# Designing a minibinder for an Artemisia annua protein

The target is the Reverse transcriptase domain, Reverse transcriptase zinc-binding domain protein from Artemisia annua, or possibly one domain of it.

Target sequence: MRCSLCNSCLDSHTHLFFNCNYAERIWSALKRKIFATDLPLNWEDLVNAMATRFKNRNIRSVVSKIVFGAGVYYIWQERKKRHFTSEKRPAEDLLETILESVKTRLMSIRVINSPHVNNVAKEWDIKFHNVHSSKTMLNTVQ

Starting binder: DPSFFPALDIAFEAFRKFLFSDDDDDDVVEIVLRFLSGIAKSSDESSVKKAISEFKSAMKKLLQ

This is the structural model for those sequences.
């Protein structure tokens, strides 16, 4: 079965998310938004990095997890839609949808103000739900 | 493999429910990431079936 996104390769588990030109355009843009230069470029290493970061509550790790999850989810939904309908969304339109979904999720998390949090707020053009440093909660991000 | 796409669909809907709806259940995220890691490492049909089986088992246990 050919990949429904790029129509140039046989579909496979390794092609689904990275070795597809359509998906690579989306991941290239998302990588620029997450401030994490240590994220691997290949699928296997990226998934492993995400699997080890979910216990870390710093803002870089949380943003990376949210962006990764949104990217994976929306690319998968586009693949399914193209199998069952004639509707096709250009990579740029899908990217805009992903970015908006991430912004919405980021505005819902609770953070302690920090230089890293401020950089994320500027990059995404958002305001976080800030909590005072004297108030510690299990789901607070720094 | 015809069972692969349905397993991905289940995984990503569960992932969306827990990641994007303010439900901070890291167990769901961990189960989905472990599944994707197993798929990414797979080199044959047997390895893919094992990853699917482990994912389904973990999700069933979570829903108890």
């Amino acid at each position: 079965m050919r990949c429904s996104l790029c129509n140039s390769c046989l579909d496979s588990h390794t092609h689904l998310f990275f070795n597809c030109n359509y998906a690579e355009r989306i991941w290239s843009a998302l990588k620029r938004k997450i401030f994490a230069t240590d994220l691997p470029l290949n699928w296997e290493d990226l998934v492993n990095a995400m699997a080890t970061r979910f216990k870390n509550r710093n803002i870089r790790s949380v943003v990376s997890k949210i962006v990764f999850g949104a990217g994976v989810y929306y690319i998968w939904q586009e693949r399914k839609k193209r199998h069952f309908t004639s509707e096709k969304r250009p990579a740029e339109d899908l990217l805009e949808t992903i970015l908006e979904s991430v912004k919405t999720r980021l505005m819902s998390i609770r953070v302690i103000n920090s230089p890293h949090v401020n950089n994320v707020a500027k990059e995404w053009d958002i305001k976080f739900h800030n909590v005072h440093s004297s108030k510690t909660m299990l789901n607070t991000v720094q | 493999d015809p069972s692969f796409f349905p397993a991905l669909d289940i995984a990503f809907e569960a992932f969306r429910k827990f990641l994007f709806s303010d439900d901070d259940d890291d167990d769901v995220v961990e189960i989905v990431l472990r599944f994707l890691s197993g798929i990414a490492k797979s080199s044959d049909e047997s390895s893919v079936k094992k990853a699917i089986s482990e994912f389904k088992s973990a999700m069933k246990k979570l829903l108890q």

Every structure and binding outcome here comes from computation, not from experiment.

## The first helix

Q: In round 1, what does F4Y do near the start of the binder's first helix?

A: It is predicted to be helpful. Binder F4 rests against target H13 and L16. Tyrosine gives up L16 but stays against H13 and hydrogen bonds to its backbone, so the added hydroxyl probably anchors the ring. F4Y is carried forward in the best design so far.

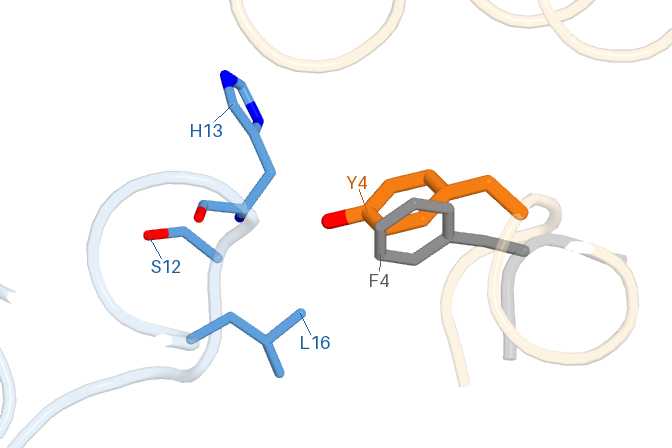
F4Y beside target S12, H13 and L16, with the old side chain gray, the new one orange and the target's residues blue. The close-ups each come from a single predicted structure, whose polar contacts are dashed; the description keeps to bonds found in a majority of the models.

Q: How do D1F, at the binder's tip, and Y4H fare in round 2?

A: The pair underperforms in silico and is dropped. Binder F1 lies against target M1, which aspartate only grazed. The smaller H4, however, loses the hydrogen bond to target H13 and hardly reaches that residue. This loss may outweigh the new contact, though neither substitution is tested alone.

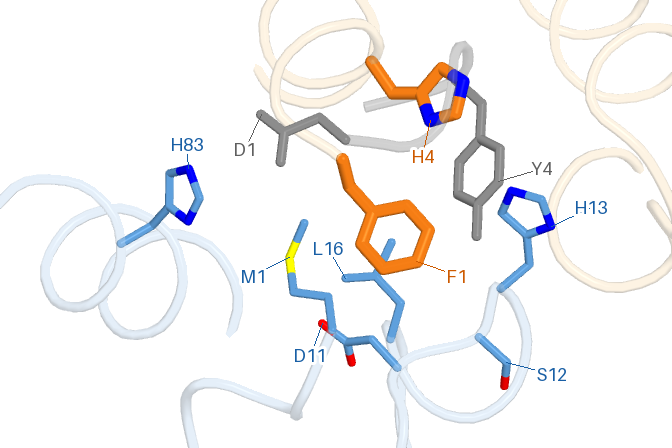
D1F and Y4H, with target residues including M1, H13 and L16.

Q: Round 3 combines F5M and R16K in the first helix. What follows?

A: By the model, this variant is less likely to bind than the best design so far. Binder M5 keeps the phenylalanine's contact with target W76 but loses L16, while binder K16 meets target Y73 as arginine did. Removing the ring may be the cost, but the two effects cannot be separated. Neither substitution is kept.

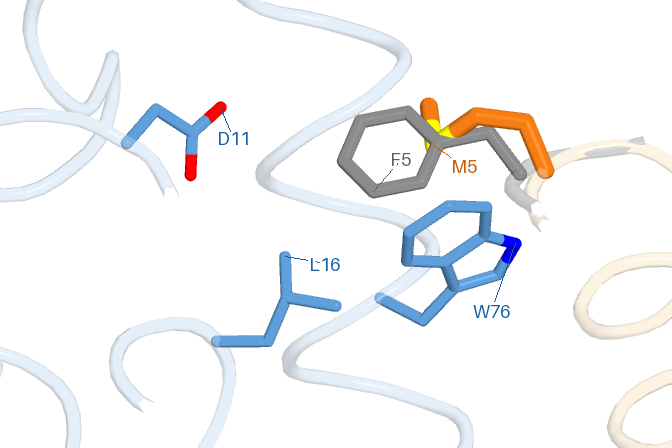
F5M near target D11, L16 and W76.

Q: What comes of L8M, in the same helix, in round 4?

A: The prediction is that it harms binding, so leucine stays. Methionine retains the contact with target W76 and adds target F17. The contacts alone do not explain the decline.

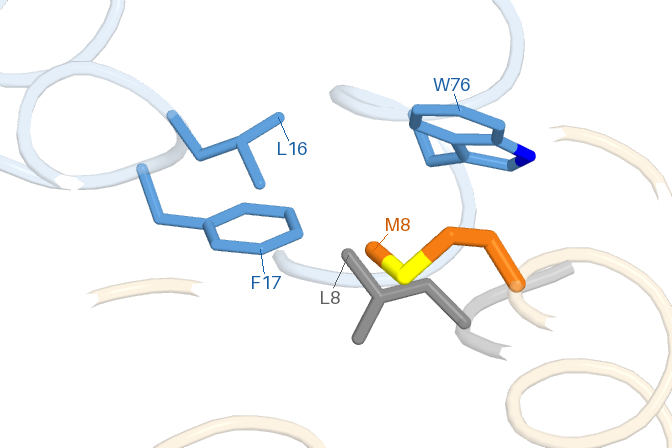
L8M with target L16, F17 and W76.

## The second helix and the loop before it

Q: Round 5 places L36F in the second helix. How does it do?

A: It underperforms by a wide margin in silico and is discarded. Binder L36 nestles against target W43 and V47, whereas the phenylalanine variant cannot be placed reliably on the target. This hydrophobic patch may lack room for a larger, rigid ring.

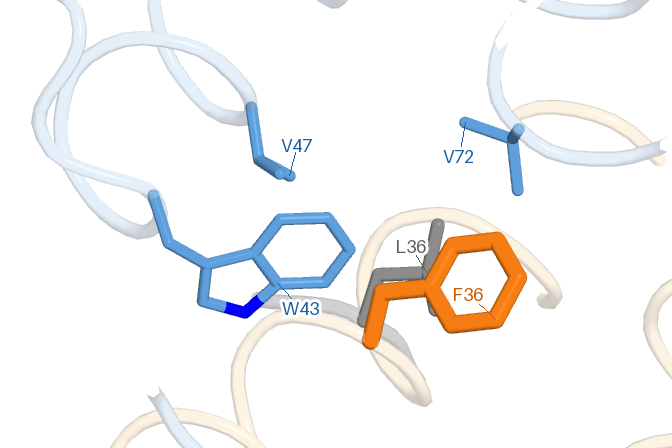
L36F with target W43, V47 and V72.

Q: What happens in round 6 with V29N and I39L, both in the second helix?

A: Together they are predicted to be harmful, and both are left behind. Binder position 29 trades a nonpolar contact with target F54 for a hydrogen bond to target K65. Either side chain at binder position 39 only brushes target H13. The new bond may not repay the lost hydrophobic contact, although I39L could also contribute.

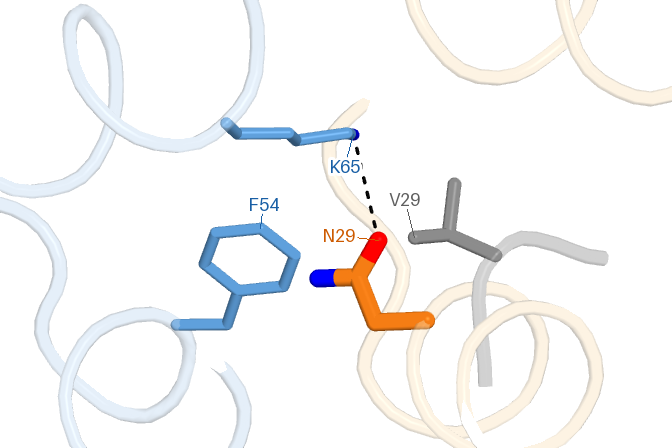
V29N near target F54 and K65.

Q: Round 7 pairs D26I in the connecting loop with A40R in the second helix. What is the result?

A: Binding becomes less likely, by the model, and the best design so far stands. Binder D26 only skimmed target F54, while I26 leans on target K65. Binder R40 keeps alanine's contacts with target W43 and E44 and adds hydrogen bonds to target H13 and T14. The binder also shifts, and its L19 loses a backbone hydrogen bond to target R105. Local gains may be offset by such distant losses.

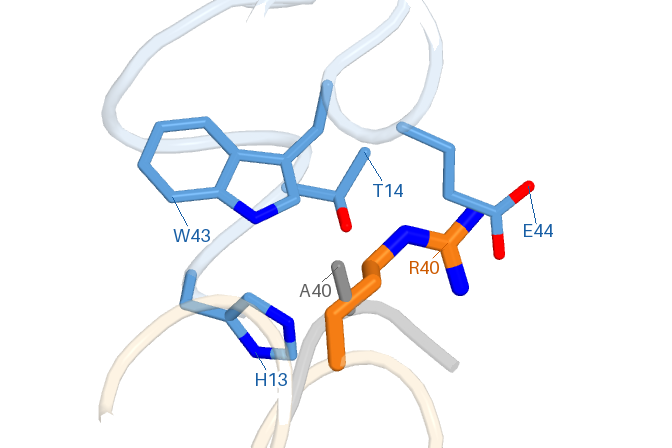
A40R among target H13, T14, W43 and E44.

## Along both helices

Q: In round 8, what is the effect of R16L in the first helix?

A: It is predicted to be very harmful and is not adopted. Binder R16 lies along target Y73, but with leucine there the model finds no dependable arrangement of the complex. The site may need a longer side chain or a polar tip.

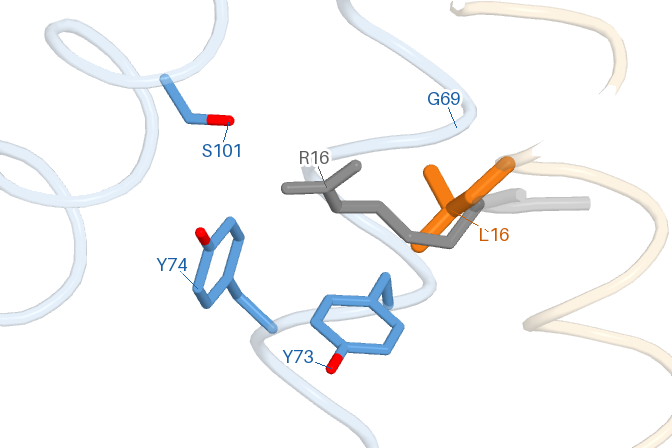
R16L with target G69, Y73, Y74 and S101.

Q: How does round 9 turn out, with L8F in the first helix and K41L in the second?

A: The model rates this variant far less likely to bind, so it is set aside. Beforehand, binder L8 touches target W76 and binder K41 touches target E44. Afterwards, the binder's placement is too uncertain to read contacts from. Crowding by the ring and loss of a positive charge near E44 are both plausible causes.

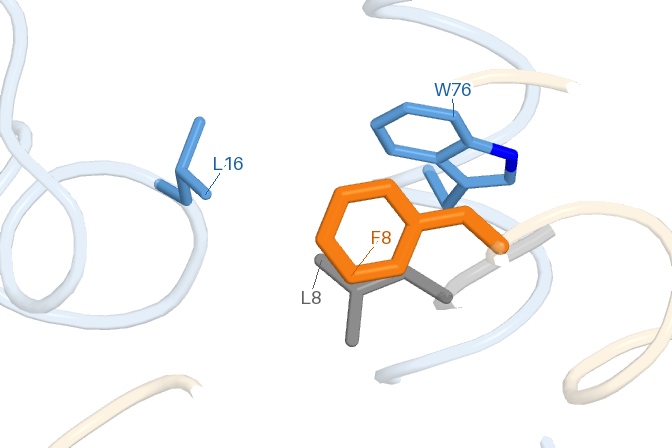
L8F beside target L16 and W76.

Q: What does K41G do by itself in round 10?

A: It underperforms in silico, and lysine remains. Glycine all but loses the contact with target E44, although binder V48 now reaches target H13. Lysine probably suits its acidic neighbour, and glycine may also loosen the end of the helix.

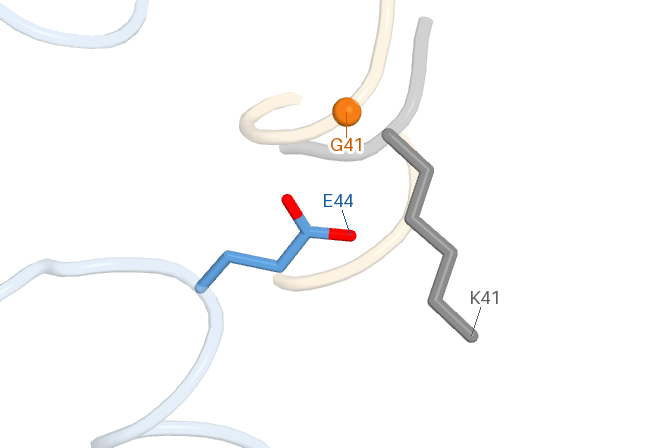
K41G next to target E44.

Q: Round 11 brings D1S at the tip and R16E in the first helix. Where does that leave the design?

A: The pair is predicted to be harmless but no real gain, so the best design so far is unchanged. Binder position 1 loses its faint contact with target M1. Binder E16 stays against target Y73 and adds a hydrogen bond to it. Read alongside R16L, this suggests that polarity matters more here than positive charge, with the caveat that D1S is also present.

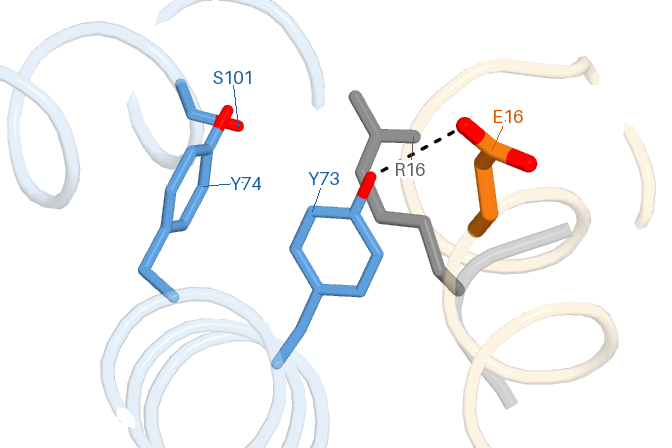
R16E with target Y73, Y74 and S101.

## Around the connecting loop

Q: In round 12, what follows from F20K at the end of the first helix?

A: The design is less likely to bind, by the model, and phenylalanine is retained. Binder F20 sits against target S101 and R105, while lysine finds no lasting partner. The binder moves, and its D22 loses a salt bridge to target R105. A positive side chain is probably a poor replacement for a ring beside that arginine.

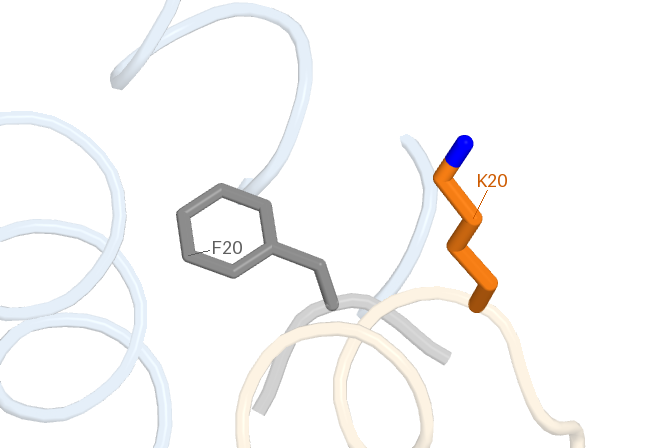
F20K, with the old binder overlaid on the new pose and no target residue near enough to draw.

Q: How does the loop substitution D22L fare in round 13?

A: It is predicted to be harmful and goes no further. Binder D22 forms a salt bridge with target R105 and a backbone hydrogen bond with target N139. In a shifted pose, leucine meets target V62 and I66 instead. These hydrophobic contacts apparently do not make up for the polar ones lost.

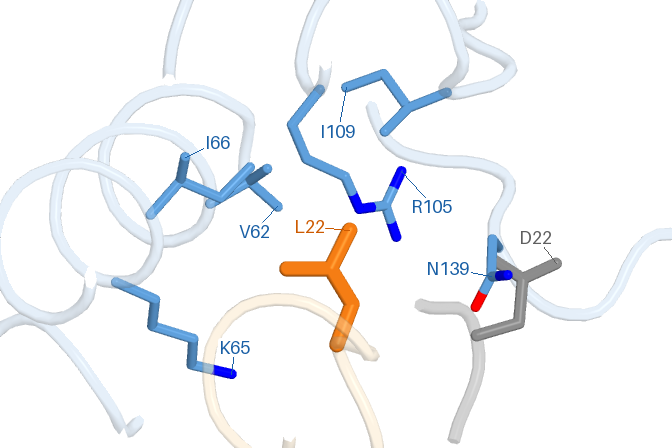
D22L, with the old binder overlaid on the new pose, near target residues including V62, I66, R105 and N139.

Q: Round 14 joins D26M in the loop with S37A in the second helix. What happens?

A: This variant strongly outperforms the best design so far in silico. Binder D26 scarcely reached target F54, whereas M26 settles against target V62, K65 and I66. Binder A37 rests on target V47, where serine only grazed V47 and N48. As the pose shifts, binder F15 moves from target F68 and V72 to A70 and Y73.

Both substitutions bring nonpolar side chains to nonpolar surface, which may explain the gain, but neither can be credited alone. Round 7, which included D26I, shows that a hydrophobic residue at binder position 26 is no guarantee. D26M and S37A are carried forward with F4Y.

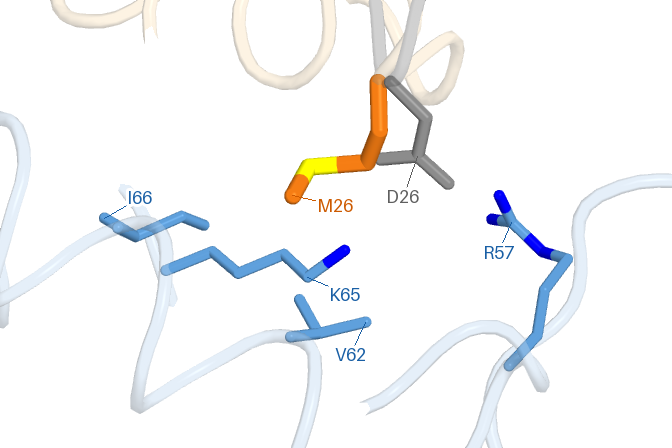
D26M, with the old binder overlaid on the new pose, beside target R57, V62, K65 and I66.

## The helix faces against the target's aromatic residues

Q: What do F12M and L19N, both in the first helix, do in round 15?

A: They make binding far less likely, by the model, and are rejected. Binder F12 contacts target F17, V72, Y73 and W76, and methionine loses F17. Binder L19 fits against target Y74, S101 and R105, while asparagine makes only glancing contacts in a shifted pose. Thinner hydrophobic packing at either site could be responsible.

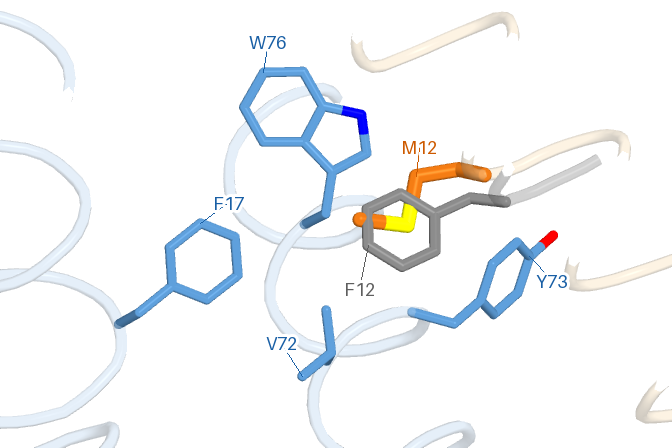
F12M among target F17, V72, Y73 and W76.

Q: Round 16 introduces F5D in the first helix and A40S in the second. How do they compare?

A: The pair badly underperforms the best design so far in silico, and neither is kept. Binder F5 lies against target W76 and R79, but aspartate only brushes W76. Binder A40 contacts target E44, while serine hardly engages it or W43. Losing the ring is a plausible cause, though serine may share the blame.

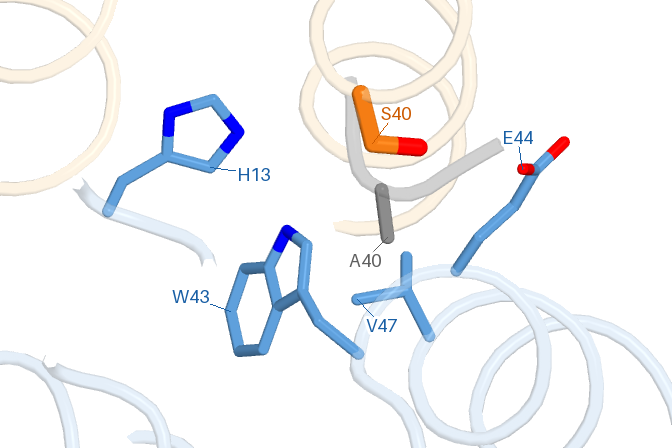
A40S near target H13, W43, E44 and V47.

## What this target wants from a binder

The best design overall comes from round 14 and carries F4Y, D26M and S37A. By the model, it is far more likely to bind than the starting design, and its interface is predicted with confidence.

Final binder: DPSYFPALDIAFEAFRKFLFSDDDDMDVVEIVLRFLAGIAKSSDESSVKKAISEFKSAMKKLLQ

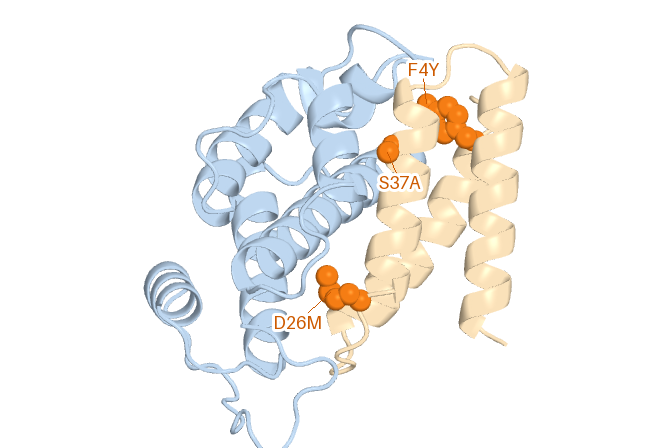
The whole final complex, with the target pale blue, the binder pale orange and side chains that differ from the start as orange spheres.

The predictions favor a hydrophobic face on the binder's first helix. Aromatic F5 and F12 join L8 around target W76, while binder F15, F18 and L19 extend that face toward target Y73 and R105. A polar side chain appears to suit binder position 16. Tyrosine is favored at position 4, although it is not a main contact in the final pose.

In the loop and second helix, the predictions favor methionine at binder position 26 together with alanine at 37, facing target V62 and I66 on one side and V47 on the other. Binder L33 adds nonpolar contact with target M50, A51 and F68. The binder's acidic D9, D24 and E30 form salt bridges with target K80, R110 and K65, respectively, though no round tests them.

The clearest predicted liabilities, each tested alone before the pose change of round 14, are leucine at binder position 16 and phenylalanine at 36, followed by L8M, F20K, D22L and K41G. Paired substitutions also caution against making binder positions 5 and 19 polar. Overall, the predictions favor adding nonpolar contact where the binder is only loosely engaged, while preserving the side chains that already fit.